# Substitutions in a minibinder against an ARR22-like response regulator

The target is an ARR22-like two-component response regulator from the Solanaceae, possibly a single domain of the protein.

Target sequence: MSSSASASSSKSKKRVGPDNDFKVGKQLKVHIVDDDDVSQTTHILFLQKCGVETLGVRNGNVAVNIHDITQMRFDLIFMNSVLPLMDGIQATKKLREMGITTMIVGMTNVNDKEEVRKEFMEAGLDDCYEKPLTPEIFRSLLEKLSNKA

Its site combines a partly hydrophobic helical surface with neighboring loops and a cluster of aspartates. Facing it is a helical minibinder of 69 residues.

Starting binder: NEIMKRLFLKEILKAKDKEELLRVLKKYEKYLSPTFVRRMYDNIEYVAEDKPKEKKTEENREREREEEQ

Structure prediction before any mutation:
Amino acid sequence: MSSSASASSSKSKKRVGPDNDFKVGKQLKVHIVDDDDVSQTTHILFLQKCGVETLGVRNGNVAVNIHDITQMRFDLIFMNSVLPLMDGIQATKKLREMGITTMIVGMTNVNDKEEVRKEFMEAGLDDCYEKPLTPEIFRSLLEKLSNKA
Amino acid sequence: NEIMKRLFLKEILKAKDKEELLRVLKKYEKYLSPTFVRRMYDNIEYVAEDKPKEKKTEENREREREEEQ
Repeated sequence: MSSSASASSSKSKKRVGPDNDFKVGKQLKVHIVDDDDVSQTTHILFLQKCGVETLGVRNGNVAVNIHDITQMRFDLIFMNSVLPLMDGIQATKKLREMGITTMIVGMTNVNDKEEVRKEFMEAGLDDCYEKPLTPEIFRSLLEKLSNKA
Repeated sequence: NEIMKRLFLKEILKAKDKEELLRVLKKYEKYLSPTFVRRMYDNIEYVAEDKPKEKKTEENREREREEEQ
């Protein structure tokens, strides 16, 4: 006890400590990277109904620049695989190379081949789903953040 | 045009319920492409929590692929 009791071990582990209780009004921030305005708008509207602060951008290089240029950090990033200029695989790799440890969930088209999903996961995703993401999928992901963060 | 689409996207994100979603979409629909408008109407029920799983699968998937190009 003497070695573990007085430790300020709840130190700087980001939101992992005792204050990382999802349901206590701690506002989650979610980033959505998708160039399809209908898909992006639909997903943002649903997340807003869940009480989540959201920021949407339309291409991978803007997503990377937001993390690089601003102090903005997110609890969850949704990354579409197909994006103009810098696609989702490239953007995910870049974010990981920058040291971003945020949970990144990929979004793929229904007909995308398994090879695309595998490559996307290897780029640094935490999980990957086919579009459209359903309310059940969003709730499941938000629960994961609440339980594991 | 792009300006009207941007205004629509900003305003639609402020909608708090299905009635507001439909009102904003109706307000802007003549300035947006018909395909975009139709897809938005289709997705409003999804956002409103009406039906999490719809069975209009094959036809809608094909149409969505064309628009993603």

The structures and outcomes described here are computed predictions, plausible but untested by experiment. Each step makes substitutions in the baseline, the best binder so far.

## Step 1: N43F

N43, in binder helix 3, lies against target T42 and hydrogen-bonds to it. Can phenylalanine take its place?

Prediction: The variant is far inferior by the score, and cannot be placed reliably on the target. The ring probably costs a hydrogen bond while crowding a close contact.

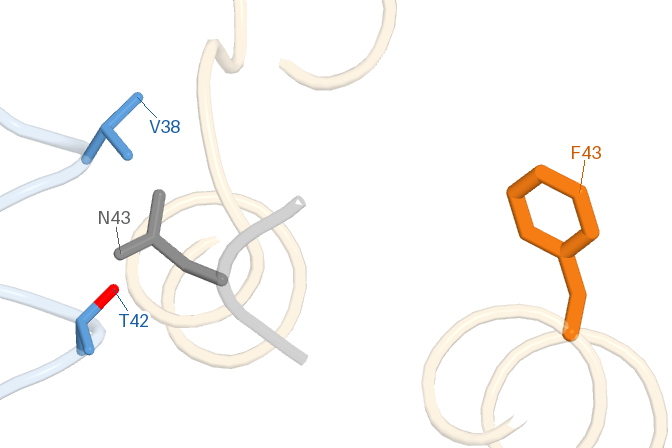
N43F is overlaid on the baseline pose near target V38 and T42, with the old side chain gray, the new one orange and target residues blue. Throughout, dashed lines are the polar contacts of just the one model drawn; the description keeps to bonds found in a majority of the models.

## Step 2: L21F

L21, in binder helix 2, touches target L45. What does a larger hydrophobic side chain do here?

Prediction: By the score, it is far inferior. No dependable binding arrangement emerges, perhaps because the rigid ring does not fit the space leucine occupies.

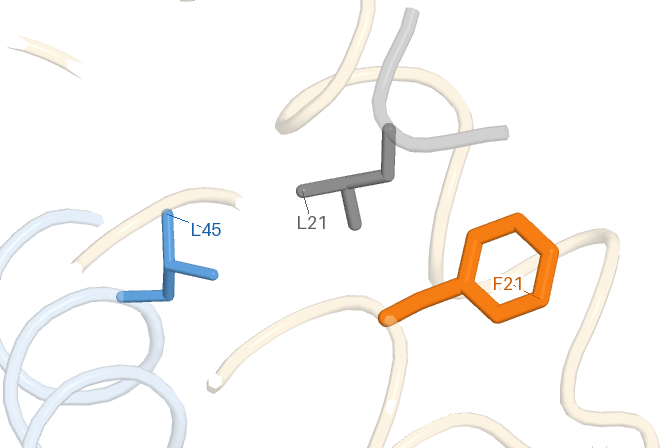
L21F is overlaid on the baseline pose beside target L45.

## Step 3: I12Y and R39L

In binder helix 1, I12 grazes target T41 and L45. In helix 3, R39 forms a salt bridge with target D36 and touches V38. How do tyrosine and leucine compare?

Prediction: The pair is far inferior by the score, with an uncertain position on the target. Lost charge or added bulk could be responsible, and this step cannot separate them.

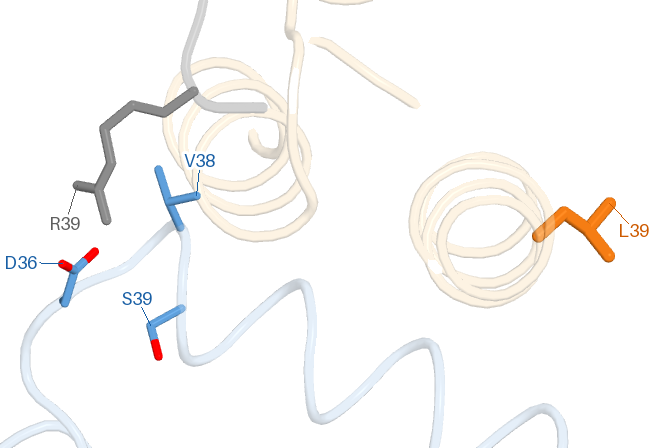
R39L is overlaid near target D36, V38 and S39.

## Step 4: Y46I and E68H

Y46, in binder helix 3, rests on target P135, while E68 in helix 4 has no lasting contact. What follows from isoleucine and histidine?

Prediction: The result is far inferior by the score and lacks a well-defined interface. Losing the contacting tyrosine seems the likelier cause, although neither substitution is isolated.

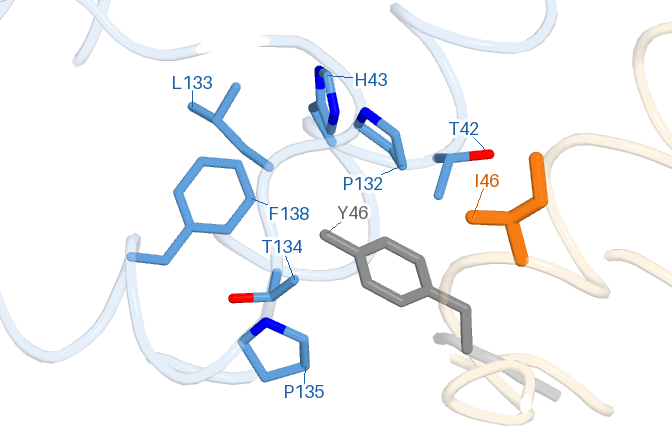
Y46I is overlaid near target T42, P132, L133 and P135.

## Step 5: Y46F and P52R

Suppose binder Y46, against target P135, keeps its ring and sheds only its hydroxyl, while loop residue P52, which brushes target E136, becomes arginine. What happens?

Prediction: This variant is also far inferior by the score, and its placement is unresolved. The hydroxyl may matter, or proline may shape the binder loop, or both.

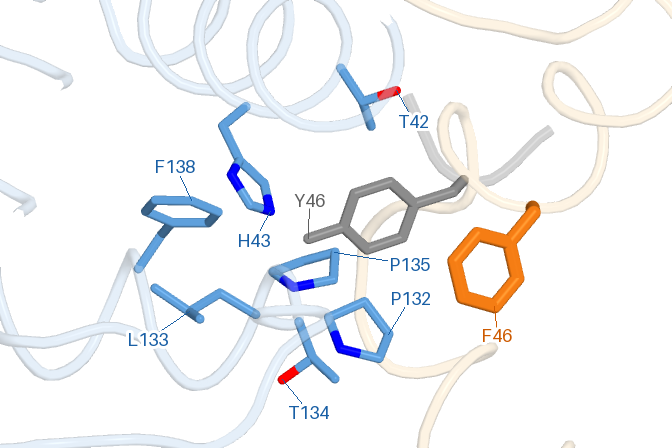
Y46F is overlaid near target T42, P132, L133 and P135.

## Step 6: R39Y

Binder R39 pairs with target D36 and leans on V38. How does tyrosine alone fare there?

Prediction: By the score it is far inferior, with no trustworthy pose. Like leucine, tyrosine offers a packing surface but no positive charge, which suggests that the salt bridge matters.

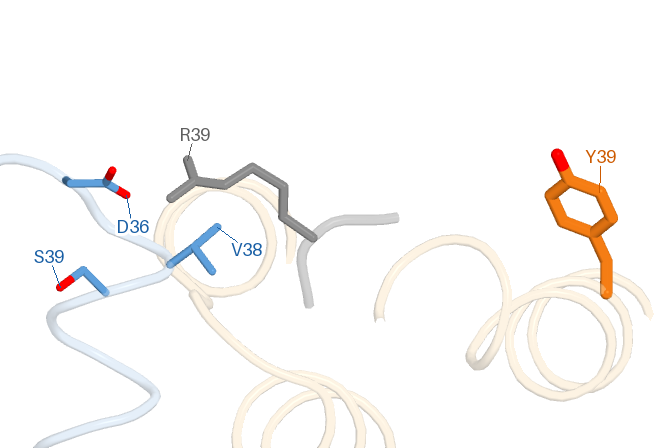
R39Y is overlaid near target D36, V38 and S39.

## Step 7: F36Y

F36, in binder helix 3, sits against target D37 and V38. What difference does an added hydroxyl make?

Prediction: The variant is far inferior by the score, so the starting design remains the baseline. No reliable complex emerges, possibly because the hydroxyl lacks room or a hydrogen-bond partner.

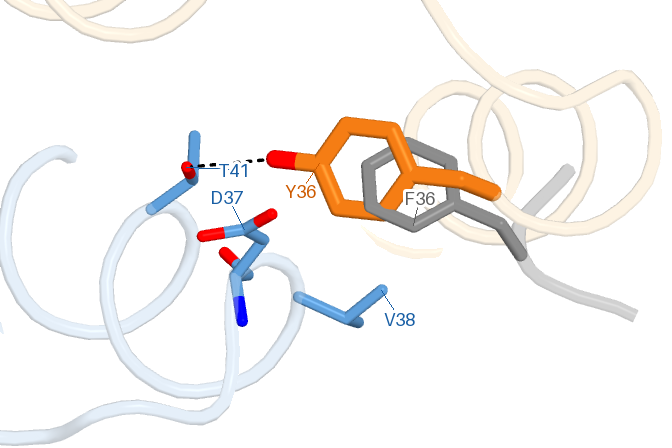
F36Y is shown with target D37, V38 and T41.

## Step 8: K56F

K56 lies in a binder loop and makes no consistent target contact. What does phenylalanine do there?

Prediction: It is far superior by the score, and K56F enters the baseline. The binder shifts, with F56 settling against target S39, K131 and P132. Binder L13 also gains contact with target T41, and binder N43 with target V38. The ring likely anchors the loop by covering the target's proline and the nonpolar stretch of its lysine.

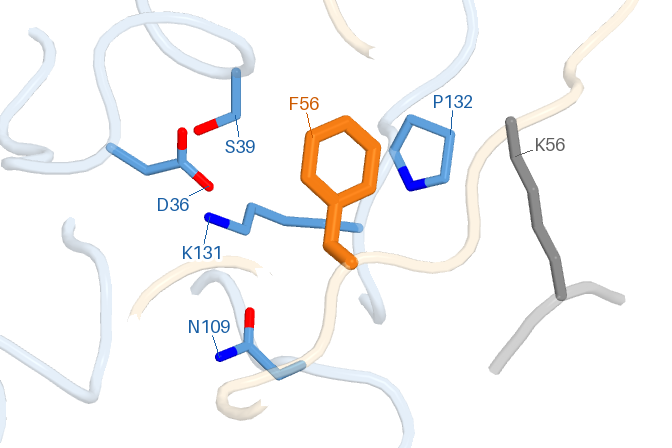
K56F is shown in the new pose near target S39, K131 and P132.

## Step 9: L21K

How does a charged lysine compare with binder L21 against target L45?

Prediction: The two are about level by the score, and the baseline keeps leucine. K21 still touches target L45, while contact with target T41 passes from binder L13 to L9. Lysine's flexible hydrocarbon stem can probably imitate leucine where the rigid phenylalanine cannot.

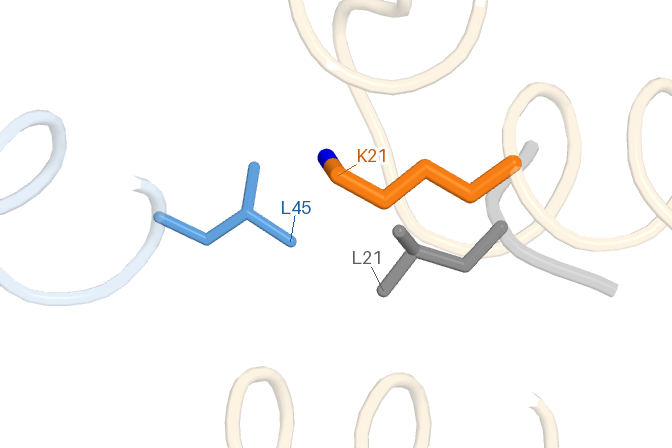
L21K is shown beside target L45.

## Step 10: E54R and R61Y

Binder loop residue E54 skims target V38 and P132. R61, in helix 4, now touches target D36 and engages D35 through a salt bridge and a hydrogen bond to its backbone. What if they become arginine and tyrosine?

Prediction: The combination is far inferior by the score. The binder moves, neither new residue holds a target contact, and binder L13 leaves target T41. Losing the charge pair with target D35 plausibly contributes, but E54R may too.

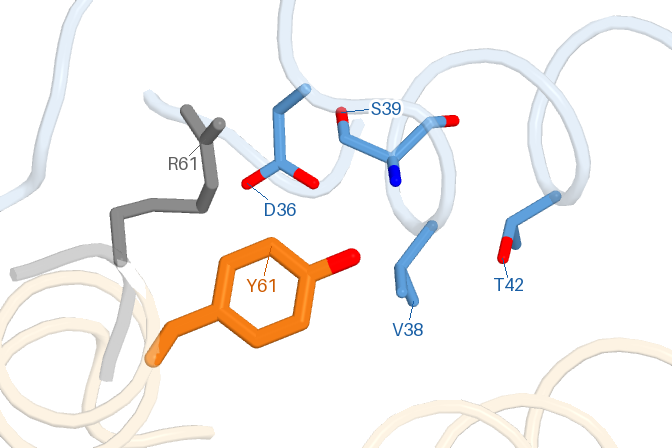
R61Y is shown in the new pose with target D36, V38, S39 and T42.

## Step 11: F56E and T57E

Binder F56 covers target S39, K131 and P132, while its loop neighbor T57 has no regular partner. Do two glutamates suit this spot near a target lysine?

Prediction: By the score, they are far inferior. Neither engages the target steadily, the pose changes, and binder N43 loses its contact with target V38 and its hydrogen bond to T42. This fits an anchoring role for F56, though the added charges may also contribute.

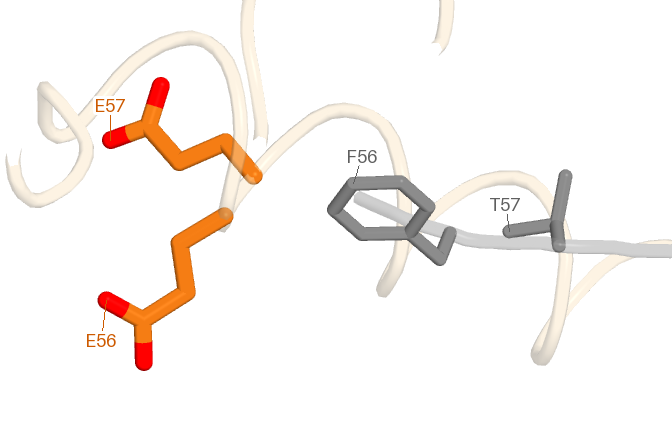
F56E and T57E are shown with the old binder overlaid on the new pose.

## Step 12: K53P and E54P

In the same binder loop, K53 has no stable contact and E54 only skims target V38 and P132. What comes of consecutive prolines?

Prediction: The pair is superior by the score, and both join the baseline. P53 rests on target P132, which P54 grazes. Binder F56 gains target V38, while binder Y46 gives up target P135. The prolines may stiffen the loop in a useful shape, but their shares cannot be separated.

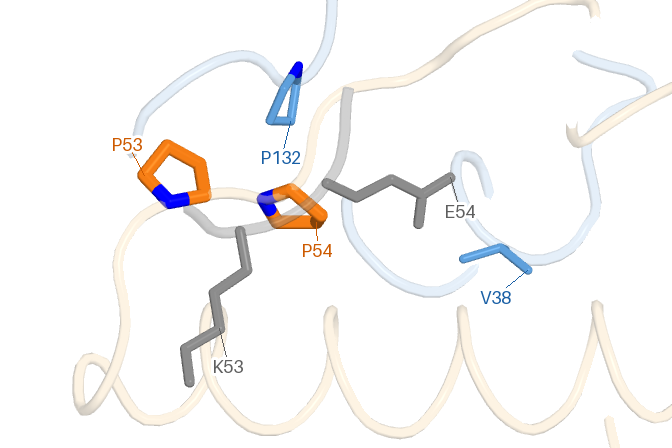
K53P and E54P are shown with target V38 and P132.

## Step 13: L9Y

L9, in binder helix 1, lies against target D37. How does tyrosine do in its place?

Prediction: It is far inferior by the score. Y9 only brushes target D37 and T41 as the binder shifts. Contacts appear elsewhere, including a salt bridge from binder D50 to target R139, but binder K5 loses its salt bridge to target D37 and binder L13 leaves target T41. The ring may push helix 1 out of position.

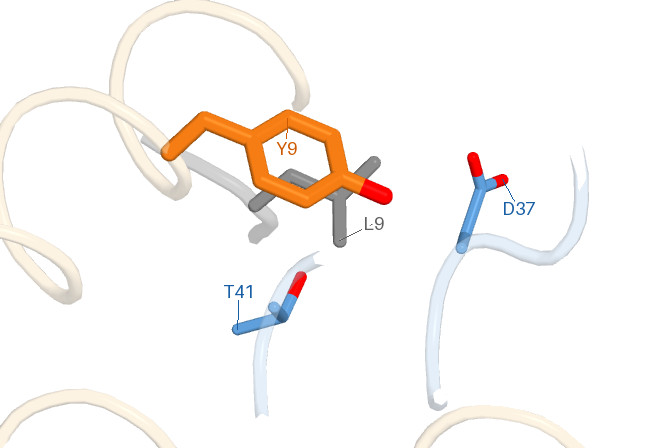
L9Y is shown with target D37 and T41.

## Step 14: Y46Q

Binder Y46 now nestles against target T42, F46 and P132. Can glutamine, polar but without a ring, serve instead?

Prediction: Glutamine is far inferior by the score and leaves the binding mode uncertain. Together with the paired isoleucine and phenylalanine variants, this suggests a need for tyrosine's ring and possibly its hydroxyl.

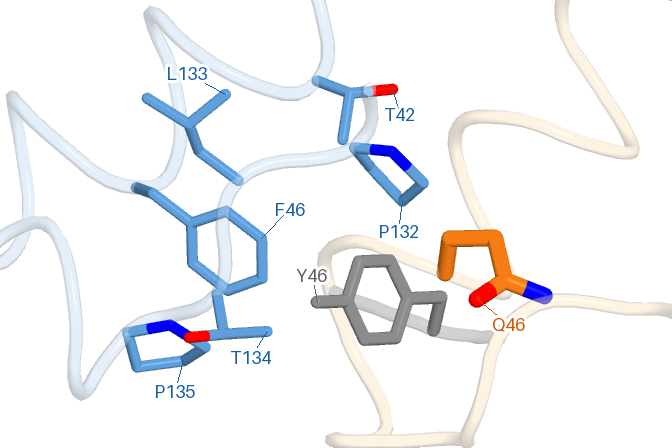
Y46Q is overlaid near target T42, F46, P132 and L133.

## Step 15: R39S

Binder R39 still bridges to target D36 and touches V38. What about a small, polar serine?

Prediction: By the score this is far inferior, and no convincing pose results. Every replacement tried here removes the positive charge, so the likely requirement is a long, basic side chain reaching target D36.

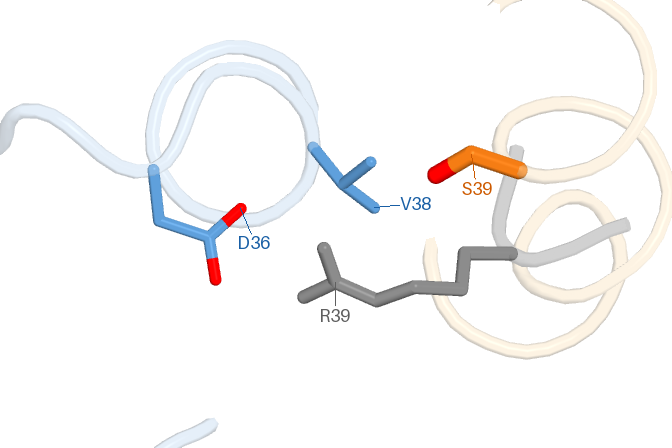
R39S is overlaid near target D36 and V38.

## Step 16: M40Q

M40, in binder helix 3, contacts target V38. How does the similarly sized glutamine compare?

Prediction: The variant is far inferior by the score. Q40 keeps target V38 and adds packing and a hydrogen bond with T41, while binder L13 loses a backbone hydrogen bond to target Q48. These contacts do not readily explain so large a drop; burying a polar amide may be costly.

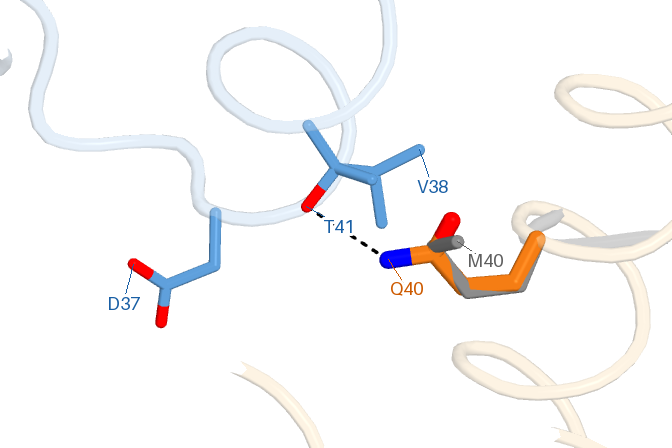
M40Q is shown in the new pose with target D37, V38 and T41.

## Step 17: R61Y

Binder R61 lies along target D35 and D36, with a salt bridge and a hydrogen bond to D35. What does tyrosine do on its own?

Prediction: It is inferior by the score. Y61 hydrogen-bonds to target D35 and touches D36, but the charge pair is gone. Binder N43 and F56 lose target V38, and binder Y46 loses target P132. New salt bridges from binder D50 to target K49 and R139 apparently do not compensate.

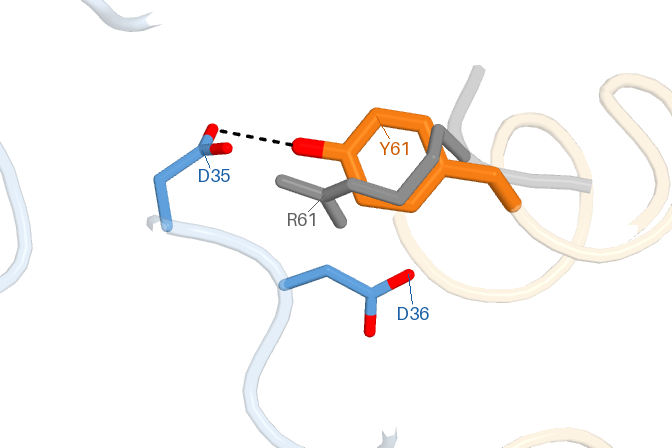
R61Y is shown with target D35 and D36.

## Step 18: E49G

Binder loop residue E49 pairs with target R139 in the starting design, but has no persistent contact in the baseline. What happens when glycine removes its side chain?

Prediction: The variant is superior by the score and becomes the baseline. G49 has no steady partner either, though binder M40 gains contact with target T41. Direct contacts explain little here; glycine may let the loop turn with less strain.

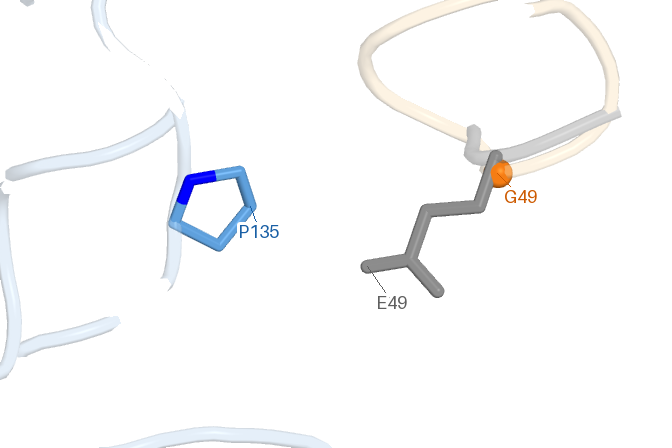
E49G is shown near target P135.

## What the target wants from a binder

The best design overall carries E49G, K53P, E54P and K56F. It is far superior to the start by the score, and its interface is predicted with confidence.

Final binder: NEIMKRLFLKEILKAKDKEELLRVLKKYEKYLSPTFVRRMYDNIEYVAGDKPPPKFTEENREREREEEQ

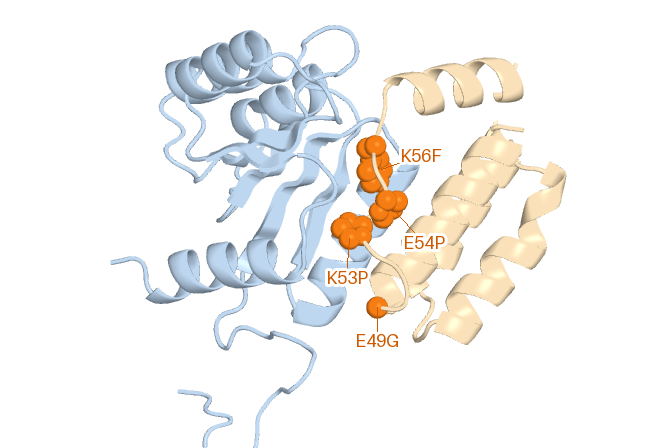
The final complex is shown with the target pale blue, the binder pale orange and side chains that differ from the start as orange spheres.

The predictions favor a close, largely nonpolar fit along the target helix bearing V38, T41, T42 and L45, supplied by binder L13, F36, M40 and V47. Beside these, they favor a compact hydrogen-bonding N43 against target T42, and a tyrosine at binder position 46, which in the final model also bonds to the backbone of target L133. The target's acidic D35, D36 and D37 are met by the binder's basic R61, R39 and K5, respectively.

In the binder loop, the predictions favor an aromatic F56 against target K131 and P132, the proline pair at 53 and 54, and glycine at 49. Binder position 21 accepts leucine or lysine. They disfavor aromatic rings at binder positions 9, 21 and 43, added polarity at 36 and 40, replacing Y46, and removing the positive charge at 39 or 61.